# A nanobody against a thioredoxin family protein

The target was a thioredoxin family protein from a Thermoleophilia bacterium, and the binder was a 124-residue nanobody.

Target sequence: MSHVLVFFHSATCGHSRRMDSVVDHFMRTHRGRLKVAKVELVERSDLAARFNVESGPTLLLLENLQEVARLEGRRTLPDIKEVFEPLLGIEPATASVELAGAC

Starting nanobody: QVQLQESGGGLVQAGGSLRLSCAASGRTISKYAMGWFRQAPGKEREFVAAVSWSGGSTYYADSVKGRFTISRDNAKNTVFLQMNSLKPEDTAVYYCAGSRPNVYSIVERLYDYWGKGTQVTVSS

Predicted starting complex, target first:
Amino acid sequence: MSHVLVFFHSATCGHSRRMDSVVDHFMRTHRGRLKVAKVELVERSDLAARFNVESGPTLLLLENLQEVARLEGRRTLPDIKEVFEPLLGIEPATASVELAGAC
Amino acid sequence: QVQLQESGGGLVQAGGSLRLSCAASGRTISKYAMGWFRQAPGKEREFVAAVSWSGGSTYYADSVKGRFTISRDNAKNTVFLQMNSLKPEDTAVYYCAGSRPNVYSIVERLYDYWGKGTQVTVSS
């Protein structure tokens, strides 16, 4: 199984910036199971449109290039783990899904 | 809160078709990924199909791919499952489910809203 996590972000959005370190942490935790692609929404509006991403931050998990999960808005590491780890074959920690804003 | 009500279940012969509907009330479903799950007697509930809130992404269990089509009509606040080429092993209670807002996934535990289910029975 090939897993790619796509992080759509905006360089001018504080929610996106605060989530960058969380995404890096998640990537390091899952080294060998997951690749991460970071996509700036204005720079790559073609990719944002292709995946129907209207705002950042947005996380999208592809399995063999097919979307299997998506999270919109600023999220904590536990929230991200809860959604994506089951799709990587890992038991998720219990997480709160209280939301931060989106761009 | 979102309330979900399935309809369209029933008895059908193998090779036949059914269309399930899931009417949502309480809130619009425009920010919810929607899915269908099923539970056969003596088995655990299993994922059937999911569609993102825009309809731009769909996912199907391997056992139904090519035979079932999930769709949604956000204006009517309704989700559908078109089931073609039905087999006896498709016999189950089918549940409509809604995810938590702004989450799309095929993972059952991320679905917070559930209908009561509708029985589909496929005779040989």

The site comprised an exposed target strand, Q66 to E72, and a helical patch containing E82, V83, P86 and L87. The nanobody's CDR3 loop lay across both, while CDR2 met the strand. Numbering is sequential along each chain, rather than by an antibody scheme.

All structures and outcomes were computed, not measured. Each mutant was built from, and compared with, the best design so far, called the reference.

## 1. S54K, N102G and Y104W

The binder carrying S54K, N102G and Y104W was predicted to far outperform the starting design. In CDR2, K54 formed a salt bridge with target E54. In CDR3, G102 kept its backbone hydrogen bond to target E72, while W104, like the tyrosine, covered target E67 to R70 and bonded to the R70 backbone. Binder P101 gained a hydrogen bond to target R75, although CDR2 lost its contacts with target Q66. No single substitution could be credited, and all three entered the new reference.

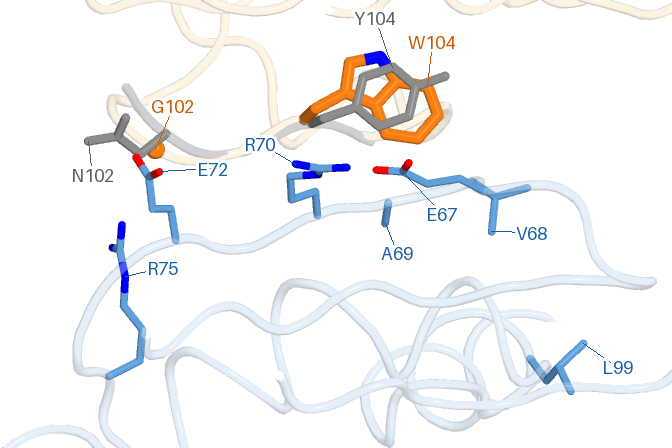
Y104W and N102G near target E67 to R70, E72 and R75, with old side chains gray, new ones orange and target residues blue. The close-ups each come from a single predicted structure, whose polar contacts are dashed; the text follows the consensus of the predictions, so the two can differ.

## 2. S105G, R109Y and L110Y

With S105G, R109Y and L110Y installed in CDR3, the nanobody was predicted to be a far inferior binder. In the reference, S105 grazed the target, R109 rested on target P86, and L110 lay against target E82 and V83. The mutant could not be placed reliably, so its contacts offered no explanation.

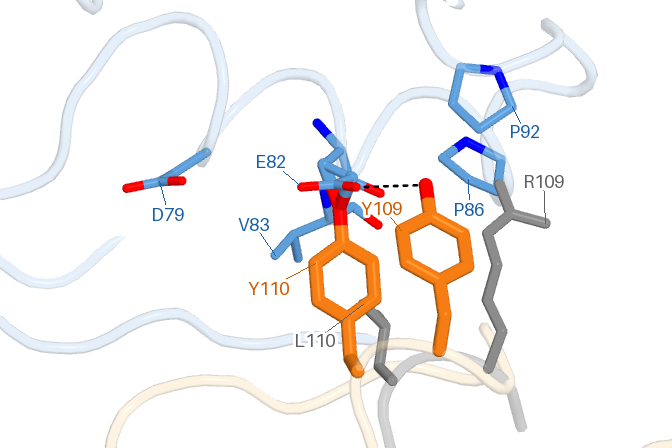
L110Y and R109Y near target E82, V83 and P86.

## 3. S105G

The binder bearing S105G alone was expected to engage the target far less tightly than the reference. The serine had only brushed target V68, A69 and L87, yet without it the neighboring W104 lost its packing on target E67, V68 and A69. Glycine's flexibility may have unsettled the loop that positioned the tryptophan.

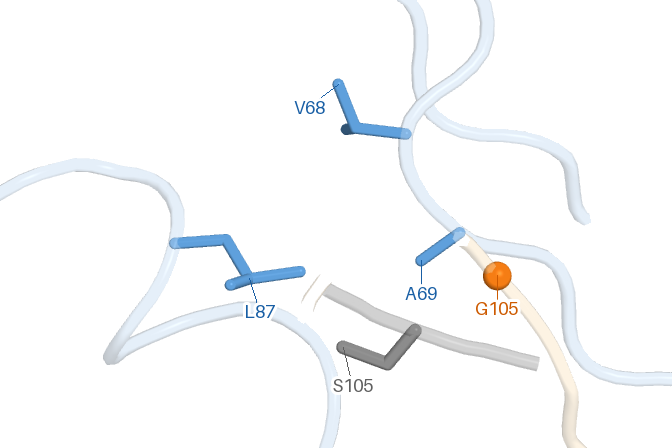
S105G beside target V68, A69 and L87.

## 4. R109Y

For predicted binding, R109Y was strongly detrimental. The tyrosine kept arginine's contact with target P86, added packing on E82 and P92, and hydrogen-bonded to the E82 backbone. Elsewhere, binder Y59 shifted off target E67 and W104 off target R70. Those shifts, or losing a positive charge near an acidic residue, may have outweighed the added contacts.

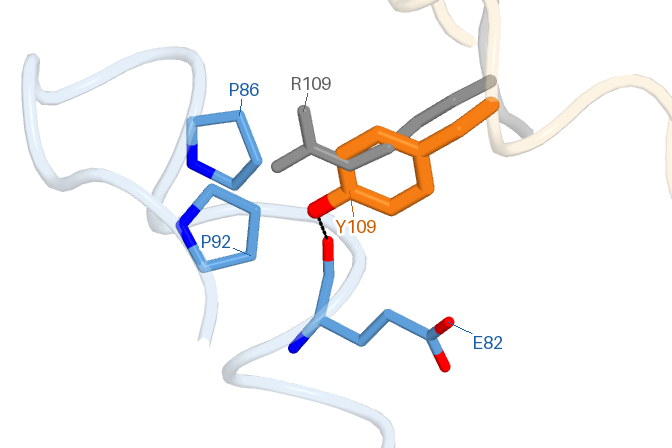
R109Y beside target E82, P86 and P92.

## 5. W104F

Set against the reference, the W104F variant showed inferior predicted binding. Phenylalanine kept the backbone bond and packing at target R70 but gave up E67, V68 and A69. Its smaller ring apparently covered too little of the strand.

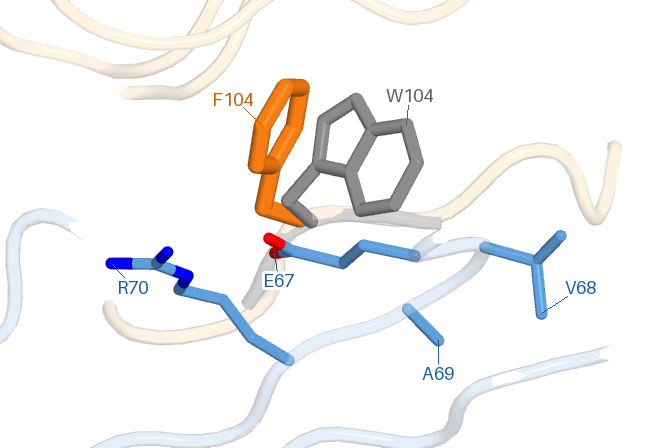
W104F beside target E67, V68, A69 and R70.

## 6. S57A, V107T and R109Y

The binder carrying S57A, V107T and R109Y fell far short of the reference in predicted binding. In CDR2, alanine could not make serine's hydrogen bond to target N52. In CDR3, the more polar T107 kept target L87 but lost P86, and Y109 found no stable contact. R109Y had been costly alone, so the other two substitutions could not be judged.

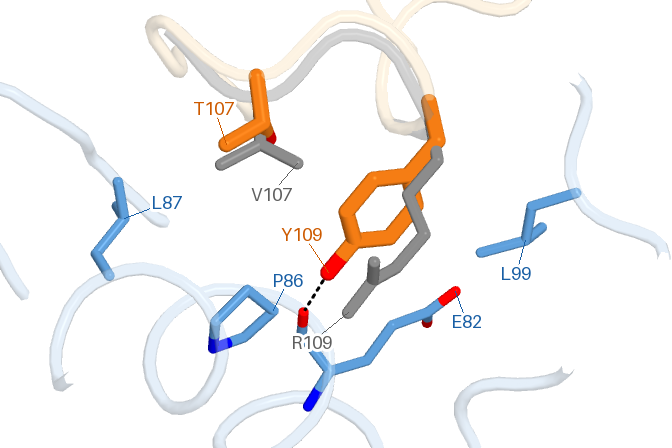
R109Y and V107T near target E82, P86 and L87.

## 7. P101Y

With P101Y installed, the nanobody was modelled as a much poorer binder. The proline's backbone had hydrogen-bonded to target R75, whereas the mutant had no dependable placement on the target. Proline's rigidity may have helped shape CDR3, but no contacts were available to confirm this.

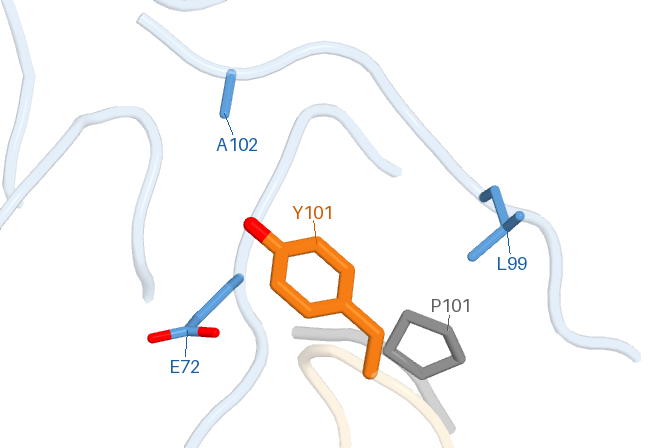
P101Y with target E72, L99 and A102.

## 8. W53R

The binder bearing W53R in CDR2 was predicted to engage the target less tightly than the reference. Tryptophan had both packed against and hydrogen-bonded to target E72. Arginine instead formed salt bridges with target E54 and E72, while binder W104 lost its packing on target R70, and binder R109 on target P86. Exposed charge pairs compete with water and may have been a poor exchange for a broad ring.

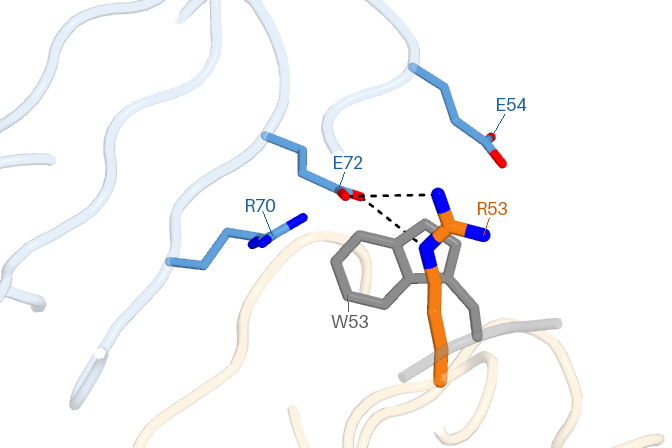
W53R near target E54, R70 and E72.

## 9. Y59S, R109Y and L110Y

Together, Y59S, R109Y and L110Y were highly detrimental to predicted binding. They replaced the CDR2 ring that held target E67 and two CDR3 side chains on the target helix. As with the earlier mutant containing both new tyrosines, no reliable binding arrangement emerged, leaving the cause unresolved.

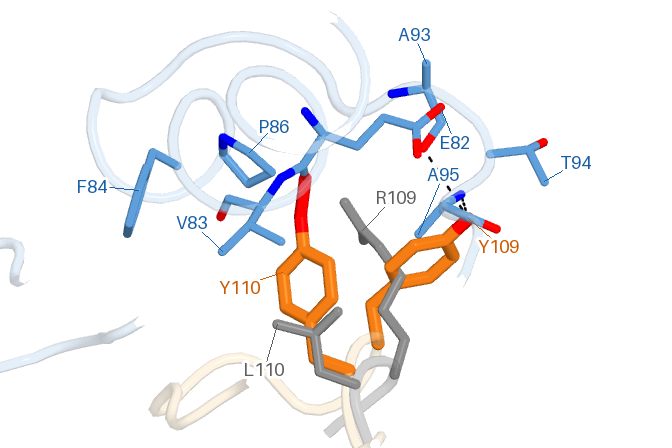
L110Y and R109Y near target E82, V83, F84 and P86.

## 10. W104V

Compared with the reference, the W104V variant was computed to bind far more weakly. Like phenylalanine, valine held target R70 but lost the packing on E67 to A69. The steeper decline suggested that a broad aromatic surface mattered here, and that the backbone bond alone was insufficient.

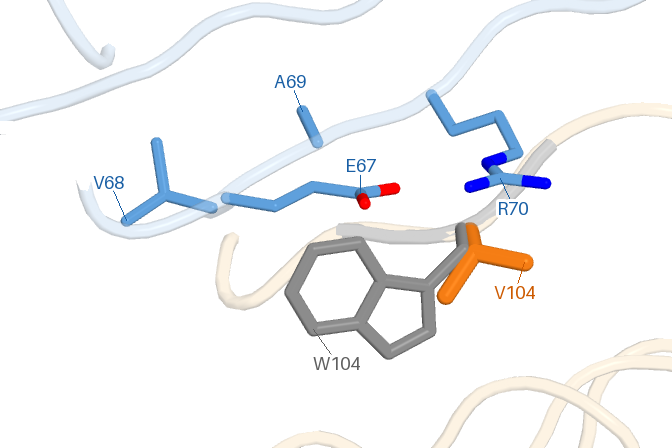
W104V beside target E67, V68, A69 and R70.

## 11. Y59Q

The binder carrying Y59Q was predicted to underperform the reference. Tyrosine had supplied both a hydrogen bond and packing at target E67. Glutamine bonded to that residue's backbone but did not pack against it, suggesting that the ring itself contributed.

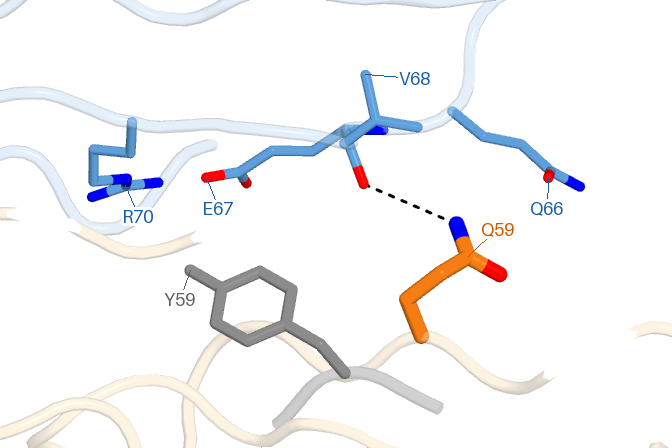
Y59Q near target Q66, E67, V68 and R70.

## 12. Y59R, G102W and V103Q

With Y59R, G102W and V103Q installed, the nanobody was expected to be a far inferior binder. R59 traded target E67 for Q66, W102 added packing on target E72, and Q103 pressed on target L71 and V83, which valine had only skimmed. Binder P101 lost its bond to target R75. Placing a polar amide against hydrophobic residues may have hurt, but the three effects could not be separated.

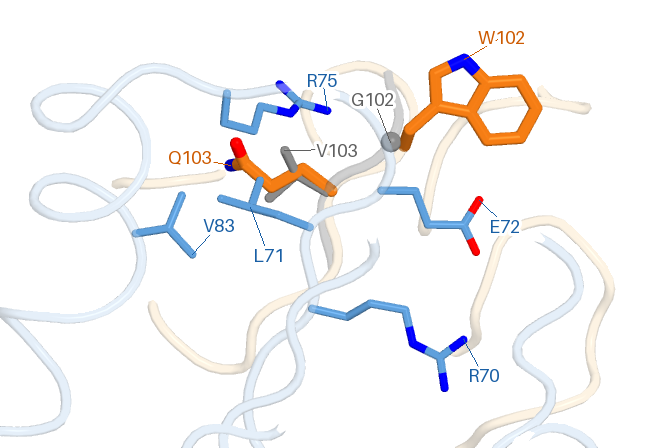
G102W and V103Q near target L71, E72, R75 and V83.

## 13. W53S, S105G and D112K

The binder bearing W53S, S105G and D112K was modelled as engaging the target much less tightly. S53 lost tryptophan's hold on target E72, G105 made only glancing contact, and binder L110 slipped off target E82. Binder position 112 made no lasting contact with either charge. S105G had been very damaging alone, leaving the others' shares uncertain.

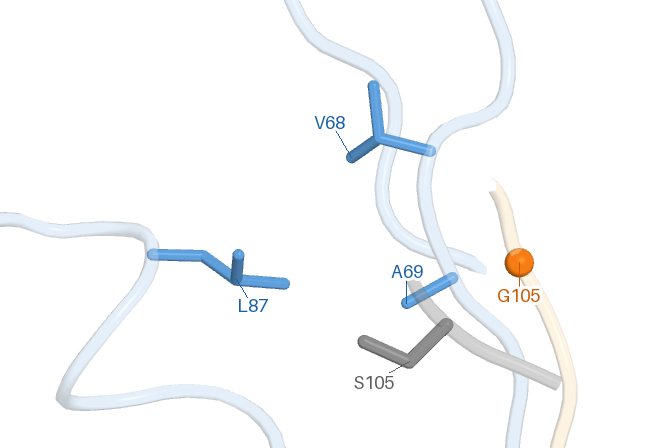
S105G with target V68, A69 and L87.

## 14. S57Q

For predicted binding, S57Q was about neutral. Glutamine replaced serine's hydrogen bond to target N52 with packing on the same residue, so that bond seemed dispensable. The reference kept its serine.

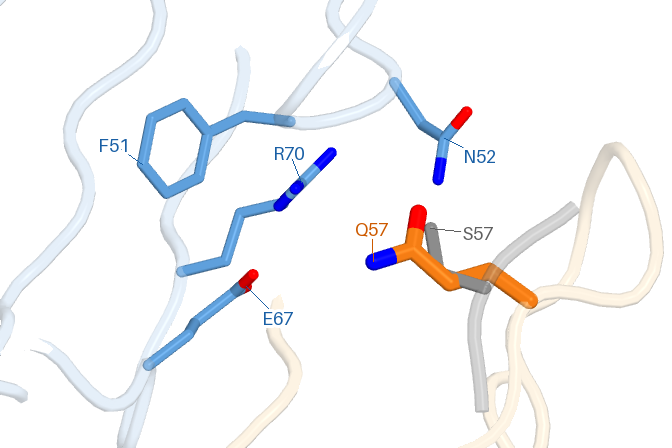
S57Q near target F51, N52, E67 and R70.

## 15. S52L

Set against the reference, the S52L variant showed superior predicted binding. This CDR2 serine had made no consistent contact, whereas leucine packed against target R70, and binder W104 gave up its own packing there. Arginine has a hydrocarbon stem beneath its charged tip, which plausibly suited leucine. This mutant became the reference.

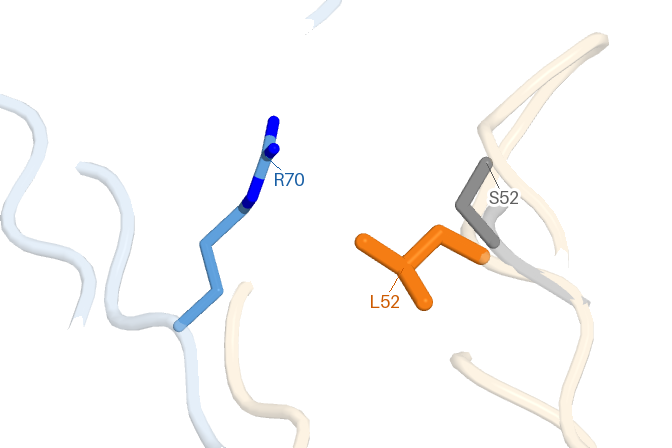
S52L beside target R70.

## 16. S57F

The binder carrying S57F was predicted to underperform the new reference. Phenylalanine exchanged the hydrogen bond to target N52 for packing, and binder W104 regained its packing on target R70. Since glutamine had made the same exchange harmlessly, the bulky, nonpolar ring may simply have suited this polar spot poorly.

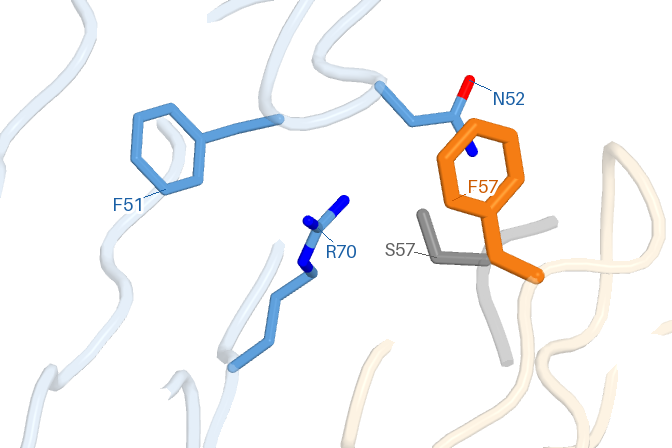
S57F near target F51, N52 and R70.

## 17. S57D

With S57D installed, the nanobody was computed to be an inferior binder. Aspartate kept the hydrogen bond to target N52 and added packing, so the contacts did not explain the decline. A negative charge may have been unwelcome near acidic residues such as target E67.

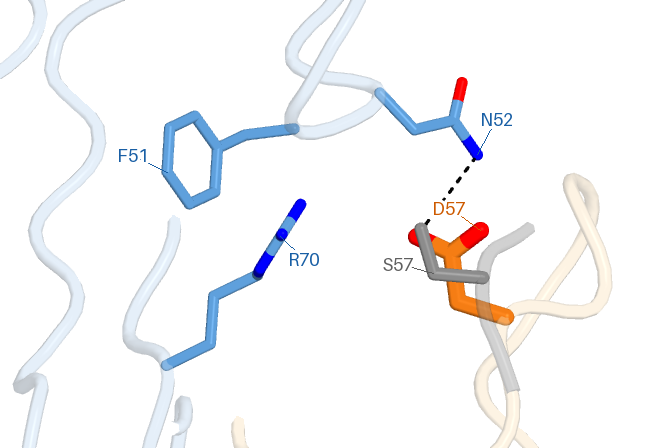
S57D near target F51, N52 and R70.

## The final design and the target's preferences

The best design was mutant 15, which combined S52L, S54K, N102G and Y104W. It was predicted to bind far better than the starting nanobody, with a confidently modelled interface.

Final nanobody: QVQLQESGGGLVQAGGSLRLSCAASGRTISKYAMGWFRQAPGKEREFVAAVLWKGGSTYYADSVKGRFTISRDNAKNTVFLQMNSLKPEDTAVYYCAGSRPGVWSIVERLYDYWGKGTQVTVSS

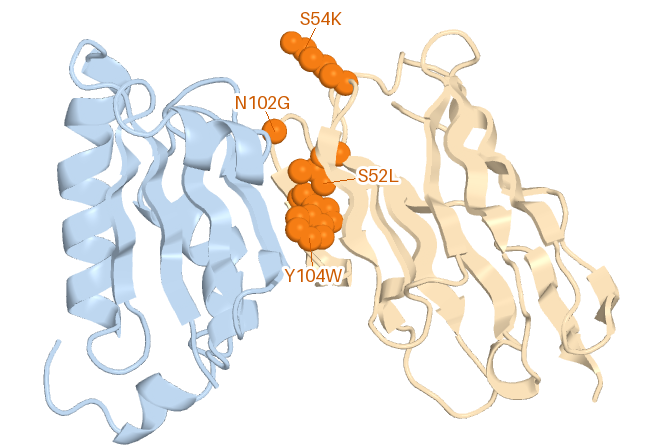
The final complex, with the target pale blue, the binder pale orange and side chains that differ from the start as orange spheres.

Along the target strand, the predictions favored backbone pairing supported by broad side chains. Binder G102, W104 and I106 bonded to the backbone of target E72, R70 and V68, respectively. Binder position 104 did best with a large aromatic covering target E67 to A69. In CDR2, the preferred residues were leucine at 52 against target R70, tryptophan at 53 against target E72, and tyrosine at 59 against target E67. Binder position 57 accepted a neutral polar side chain, serine or glutamine.

On the target helix, binder I106, V107 and L110 supplied hydrophobic packing across V83, P86 and L87, and binder R100 paired with target E82, though none of these four was varied alone.

The predictions argued against shrinking binder position 104, replacing the rings at 53 or 59 with long polar side chains, and placing phenylalanine or aspartate at 57. They also favored keeping binder P101, S105 and R109, where single substitutions were very costly despite the modest contacts those residues made.